Reading a nanobody interface with a CHY-type domain-containing protein

Our starting design is a nanobody that sits with all three CDR loops against a CHY-type domain-containing protein, covering a short helix and the loops around it. Every structure and binding outcome here is computed by a predictive model, not measured.

Target: MTSSPPVVHGVDVTPSTQCAHWHSSLDIIAIKHACCRKFYACIGCHDACEDHRSAVWLKTQRDERAVLCGRCRHVLRVDEYLACGSRCVRCNAAFNPGCKNHWSMYFEMEREPTQSLPPDCSTPGREGGC

Starting binder: QLQLVETGGGLVKPGGSLRLSCVVSIFYIGIIIMAWVRQAPGKELEWVSTILAVDGRTYYEDSVRGRFTISTDNAKNTLYLQMSSLKPEDTAVYYCARMKSLEDRDPENFHPWGQGTQVTVSS

Numbering runs sequentially along each chain, not by an antibody scheme. In CDR1, binder F27 and Y28 rest on target P118 and S122, while binder I31 and I32 reach the target helix at G44 and A48. Binder I33, L52 and L102 gather around target V11. Binder R57 pairs with target D12, and binder R98, K100 and H111 converge on target D51. Each variant is made from the best design so far, which we call the template.

Take F27I/L102D. Binder F27 in CDR1 lies against target P118, and binder L102 in CDR3 against target V11. Can this variant out-bind the template? No, it is predicted to fall far short, with no reliable pose. Putting a carboxylate beside a valine may be costly, as may losing the ring against proline, but we cannot separate the two.

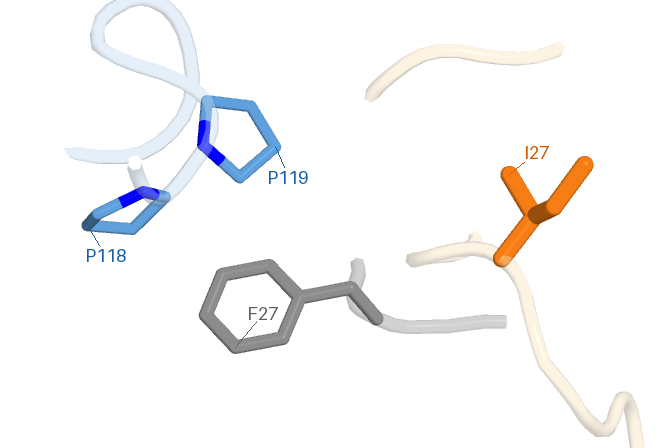
F27I on the template's pose near target P118 and P119, with the old side chain gray, the new one orange and target residues blue. Each close-up shows one of several predicted models, with close polar atoms joined by dashes; the text follows the consensus of the predictions, so the two can differ.

Binder R57, in CDR2, forms a salt bridge with target D12. Compare the R57M variant with the template: which binds more tightly? The template does, by a wide predicted margin, and the variant cannot be placed with confidence. Methionine is long and flexible but uncharged, which suggests that reach alone does not satisfy this aspartate.

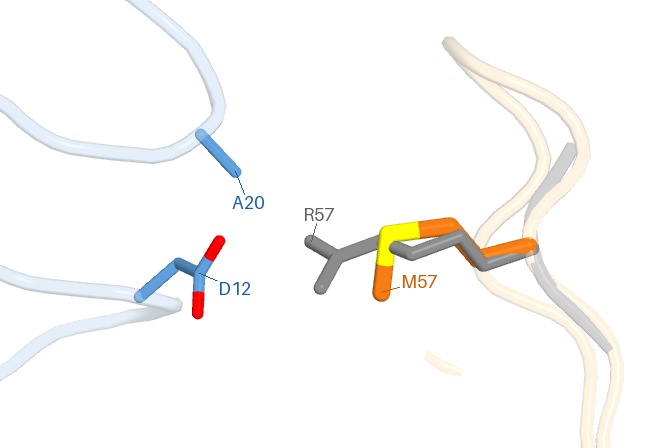
R57M on the template's pose near target D12 and A20.

In CDR3, binder K100 leans on target C49 and makes a salt bridge with target D51. How would binding shift with K100I? It would likely weaken sharply. No dependable pose emerges. Isoleucine is shorter, branched near the backbone and neutral, so it probably replaces neither the lysine's reach nor its charge.

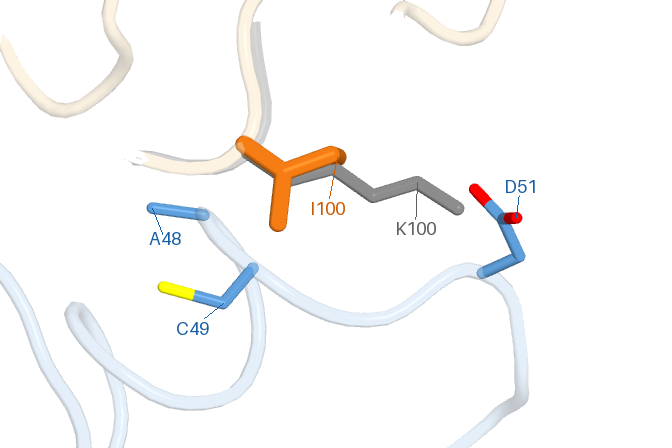
K100I on the template's pose near target A48, C49 and D51.

Binder I31, in CDR1, makes a backbone hydrogen bond to target H21 and touches target G44 and P119. Can I31W out-bind the template? Yes, it is predicted to. The backbone bond stays, and the tryptophan lies against target I43, G44 and D47. Glycine leaves an open patch on a helix, which a broad, flat ring plausibly covers better. I31W enters the template.

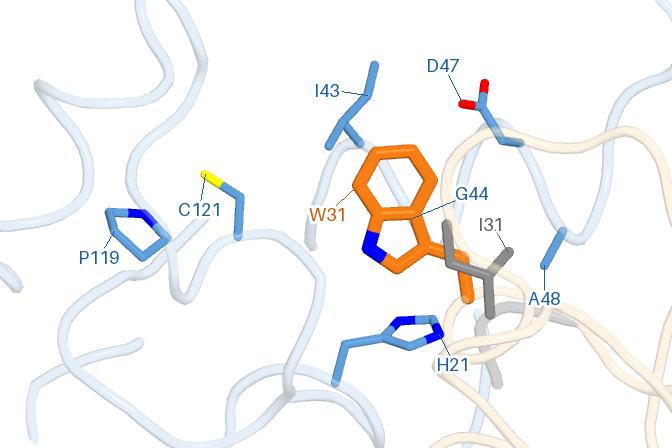
I31W with target H21, I43, G44, D47 and P119.

Stay in CDR1 for Y28M/I32L. Binder Y28 now contacts target S122 and P124, hydrogen bonding to the serine's backbone, and binder I32 touches target A48. Which binds more tightly, variant or template? The prediction favors the variant, so both edits carry forward. Yet binder M28 has no lasting partner, and L32 only grazes target D47 and A48. Binder K100 regains contact with target C49, but the contacts do not readily explain the gain.

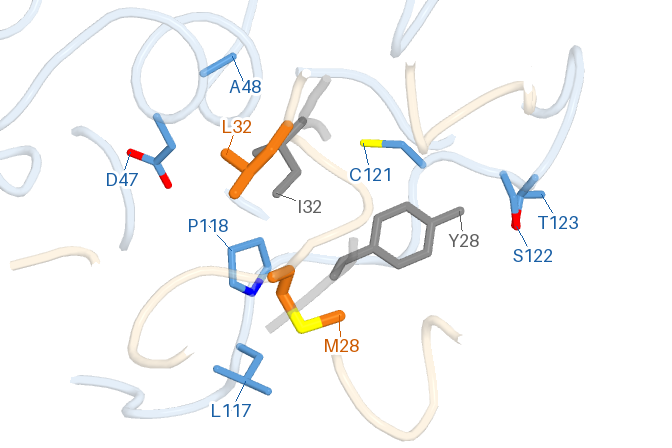
Y28M/I32L with target D47, A48, P118, C121 and S122.

Binder L32 only brushes the target helix, while L52 in CDR2 rests on target V11. How would binding shift with L32E/L52Y? It is expected to weaken greatly, and the variant finds no trustworthy pose. Glutamate may be repelled by target D47, and tyrosine may fit poorly beside the valine; either could be responsible.

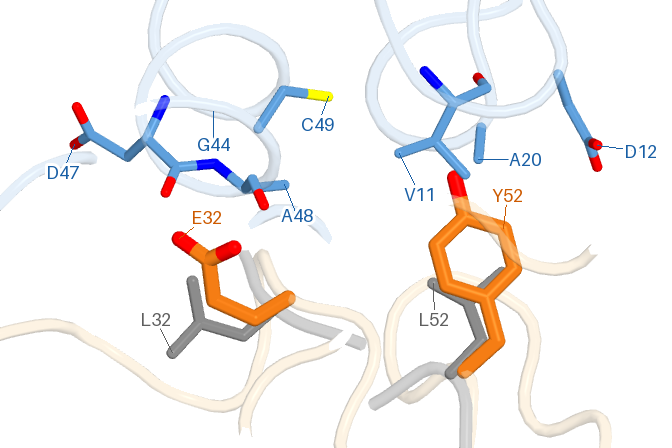
L32E/L52Y on the template's pose near target V11, D12, D47 and A48.

Consider F27Y/R98K. Binder F27 now lies against target D47 and R53. Binder R98, in CDR3, hydrogen bonds to the backbone of target D47, A48 and E50, leans on A48 and pairs with D51. Can the variant out-bind the template? Yes, in the prediction it can, and it becomes the template.

Binder Y27 keeps the ring's contacts and adds a hydrogen bond to the backbone of target H52. Binder K98 keeps the backbone bonds without the salt bridge. Elsewhere, binder I26 and L32 settle against target R53 and D47 respectively, binder E103 no longer sits near the like-charged target D12, and binder H111 loses its hydrogen bond to target D51. The new hydroxyl may help, and lysine may suit the carbonyls at the helix end, but neither edit is tested alone.

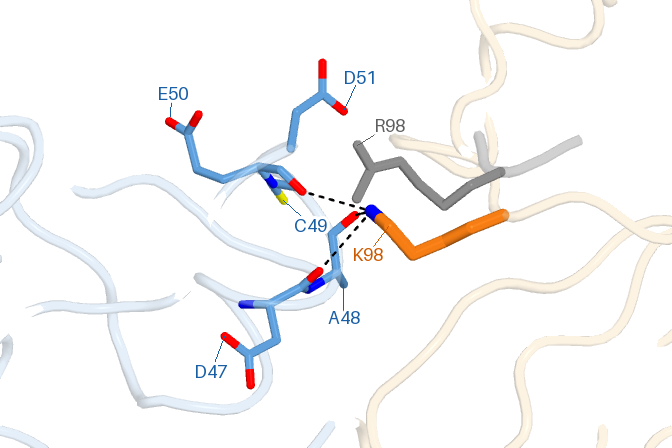
R98K with target D47, A48, E50 and D51.

R57K/K98I changes the binder's salt bridge partner for target D12 and the lysine that bonds to the target's helix end. Which binds more tightly, variant or template? The template is predicted to, by far; the variant has no convincing pose. An isoleucine side chain cannot donate hydrogen bonds, and lysine may not reproduce arginine's geometry, so both edits are suspects.

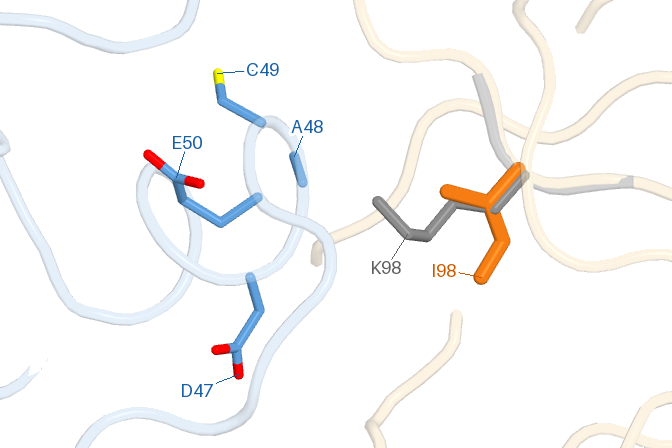
K98I on the template's pose near target D47, A48 and E50.

In CDR2, binder L52 touches target V11 and binder R57 pairs with target D12. How would binding shift with L52K/R57S? It would likely weaken a great deal. Binder K52 takes over the salt bridge, S57 holds nothing steadily, and binder W31 and L32 gain contacts with target C121 and A48 respectively. Apparently a relocated charge does not replace having both a nonpolar contact and an arginine.

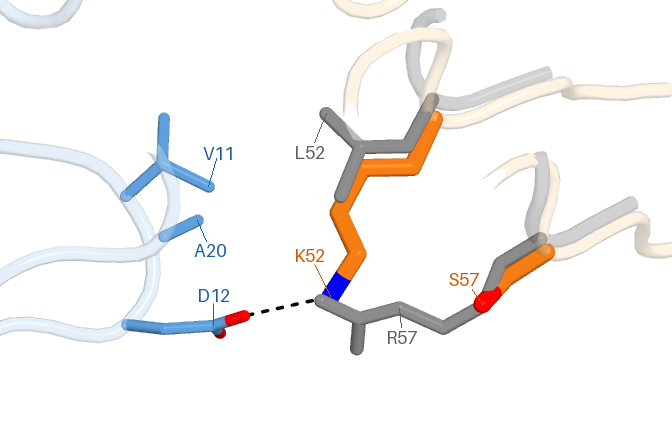
L52K/R57S with target V11, D12 and A20.

Binder W31 now nestles among target H21, W22, I43, G44 and P124, while binder K98 bonds to the target backbone. Can W31G/K98Y out-bind the template? No, its predicted binding is far weaker, and no credible pose appears. Glycine removes the whole ring and tyrosine replaces a compact charged tip, so two anchors are probably disturbed at once.

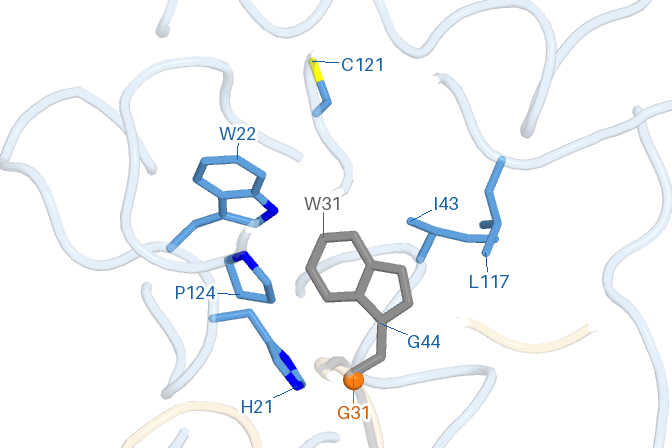
W31G on the template's pose near target H21, W22, I43, G44 and P124.

Y27D/G30D puts two acids in CDR1. Binder Y27 engages target D47, H52 and R53, while binder G30 skims target H21 and P124. Which binds more tightly, variant or template? The template, according to the model. The pose shifts, neither aspartate finds a stable partner, and binder I26, W31 and L52 lose touch with target R53, P124 and V11 respectively. Losing the ring, or glycine's flexibility, may unseat the loop.

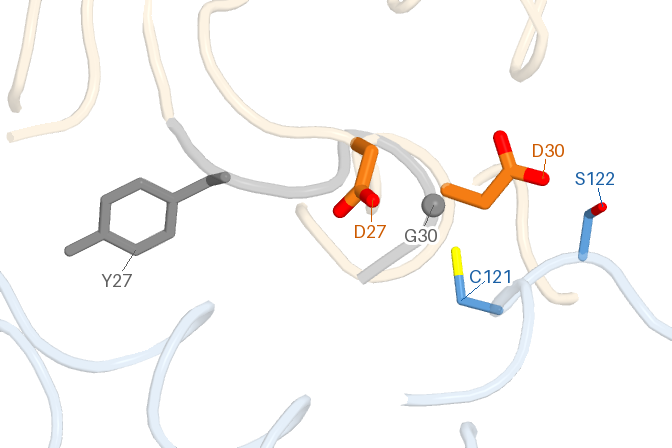
Y27D/G30D near target C121 and S122, with the old binder laid onto the new pose.

Binder K98 holds the target's helix end, and binder H111, also in CDR3, rests against target D51. How would binding shift with K98R/H111G? We would expect a large drop. Arginine keeps the backbone bonds and recovers its contact with target A48 and salt bridge to D51, but glycine hardly reaches that aspartate, and binder L32 leaves target D47. Since earlier templates tolerate arginine, the lost histidine is a plausible cause, though it is not isolated.

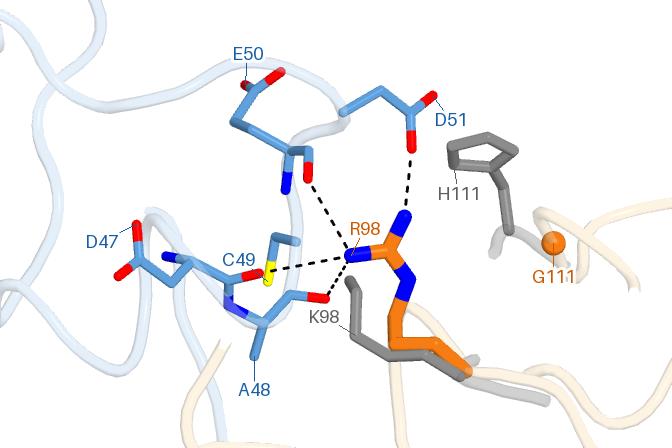
K98R/H111G with target D47, A48, E50 and D51.

Binder L32 lies against target D47, and binder L52 against target V11. Can L32N/L52M out-bind the template? No, it falls far short in the prediction, leaving its placement uncertain. Asparagine is more polar than leucine and methionine more flexible, so leucine's nonpolar, branched shape may matter at either site.

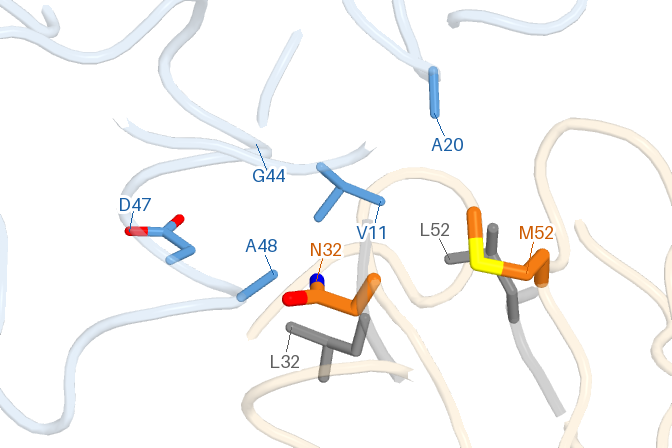
L32N/L52M with target V11, A20, D47 and A48.

K98Y/H111F replaces the binder lysine bonded to the backbone of target D47, A48 and E50, and the binder histidine beside target D51. Which binds more tightly, variant or template? The template has a large computed advantage, and the variant gives no pose we can trust. Tyrosine probably cannot serve that cluster of carbonyls as lysine does, and phenylalanine offers aspartate no polar group.

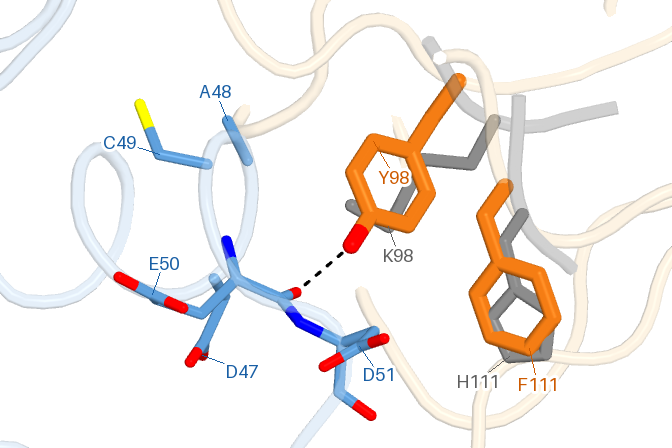
K98Y/H111F with target D47, A48, E50 and D51.

Binder R57 pairs with target D12, and binder K100 with target D51 while touching C49. How would binding shift with R57K/K100Y? It would likely weaken. Binder K57 keeps its charge but no consistent contact, and Y100 lies against target C49 and D51. Binder M28 and W31 pick up target C121, and binder K98 picks up target A48, but this apparently does not repay the lost salt bridges.

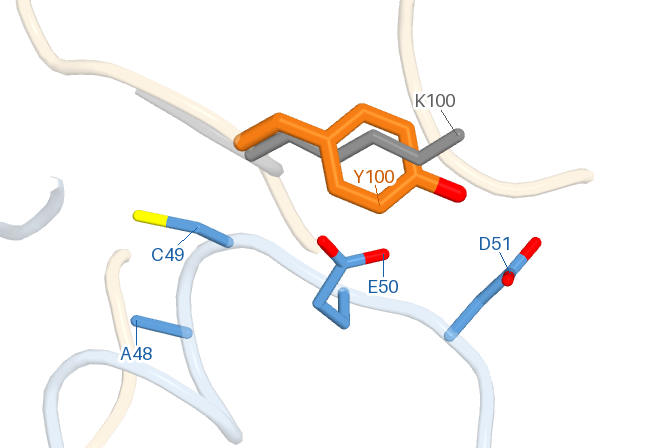
K100Y with target A48, C49, E50 and D51.

Binder L52 covers target V11, and binder H111 meets target D51. Can L52A/H111K out-bind the template? No, it is modelled as much weaker. Alanine loses the valine and lysine scarcely meets the aspartate, although binder W31 gains target C121. Alanine is probably too short, and a positive charge near an acid does not guarantee a salt bridge.

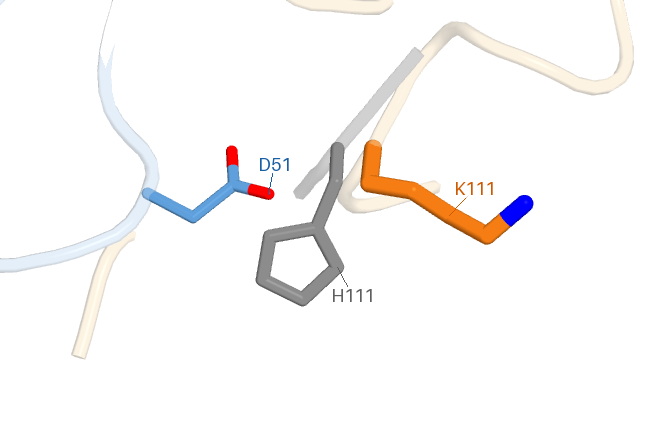
H111K with target D51.

Now take M28F/M99W. In this template binder M28, in CDR1, rests on target S122, and binder M99, in CDR3, just brushes target A48. Which binds more tightly? The template is predicted to. Binder F28 moves to target P118 and C121, while W99 remains marginal. Binder W31 and V54 gain target C121, and binder Y27 trades packing for a hydrogen bond at target D47, but binder I26 and W31 lose target R53 and P124 respectively. The added bulk may draw CDR1 into a less favorable seat.

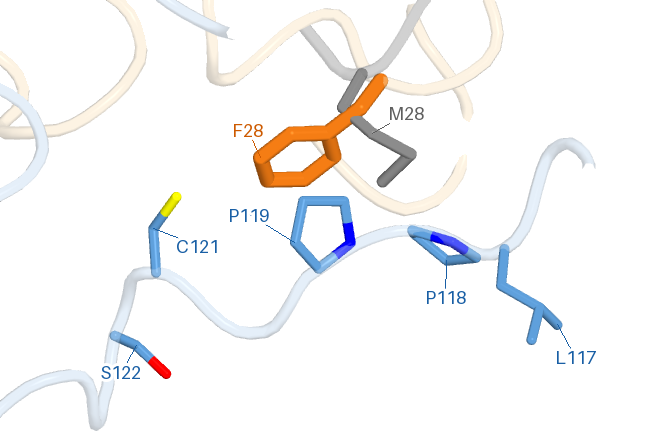
M28F with target P118, C121 and S122.

Binder I33, in CDR1, makes only glancing contact with target V11. How would binding shift with I33N? It would probably weaken severely, and no reliable pose remains. So light a contact does not explain so large a loss. Perhaps the isoleucine supports the binder's own loops in a way that polar asparagine cannot.

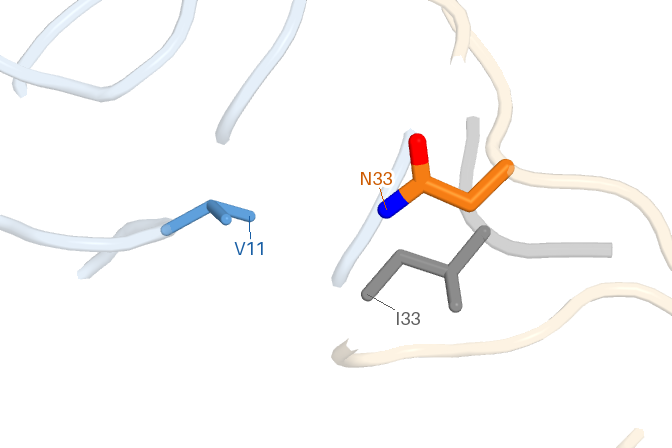
I33N with target V11.

The best design overall is the F27Y/R98K variant, which carries F27Y/Y28M/I31W/I32L/R98K relative to the start. It is predicted to bind far better than the starting design, with moderate confidence in its modelled interface.

Final binder: QLQLVETGGGLVKPGGSLRLSCVVSIYMIGWLIMAWVRQAPGKELEWVSTILAVDGRTYYEDSVRGRFTISTDNAKNTLYLQMSSLKPEDTAVYYCAKMKSLEDRDPENFHPWGQGTQVTVSS

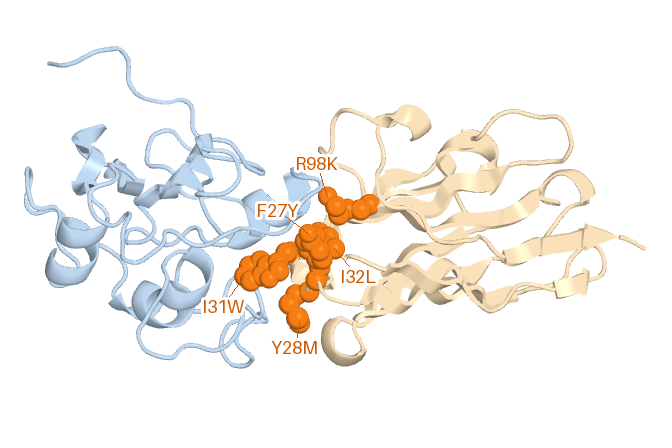
The whole final complex, target pale blue and binder pale orange, with side chains that differ from the start as orange spheres.

What, then, does this target want from a binder? In CDR1, the predictions favor a broad aromatic at binder position 31, where tryptophan covers target I43 and G44 beside H21 and W22. That is the only gain traced to a single edit. They also favor tyrosine at binder position 27, reaching target D47, H52 and R53, along with binder M28 and L32, though each arrives with a second edit.

Around the target's acids and helix end, the predictions favor well-placed positive charges and hydrogen bond donors: binder R57 for target D12, binder K100 for target D51, and binder K98 for the backbone of target D47, A48 and E50, which arginine can also reach. Histidine is preferred at binder position 111, beside target D51. Near target V11, the preference is for branched nonpolar side chains, binder L52 and I33.

Single edits argue against methionine at binder position 57, isoleucine at 100 and asparagine at 33. Paired edits caution, less directly, against acids in CDR1, lysine at 57, uncharged residues at 98, and replacing binder L52 or H111. Extra contacts alone are a poor guide, since every variant here that gains a hold on target C121 is predicted to bind more weakly than its template.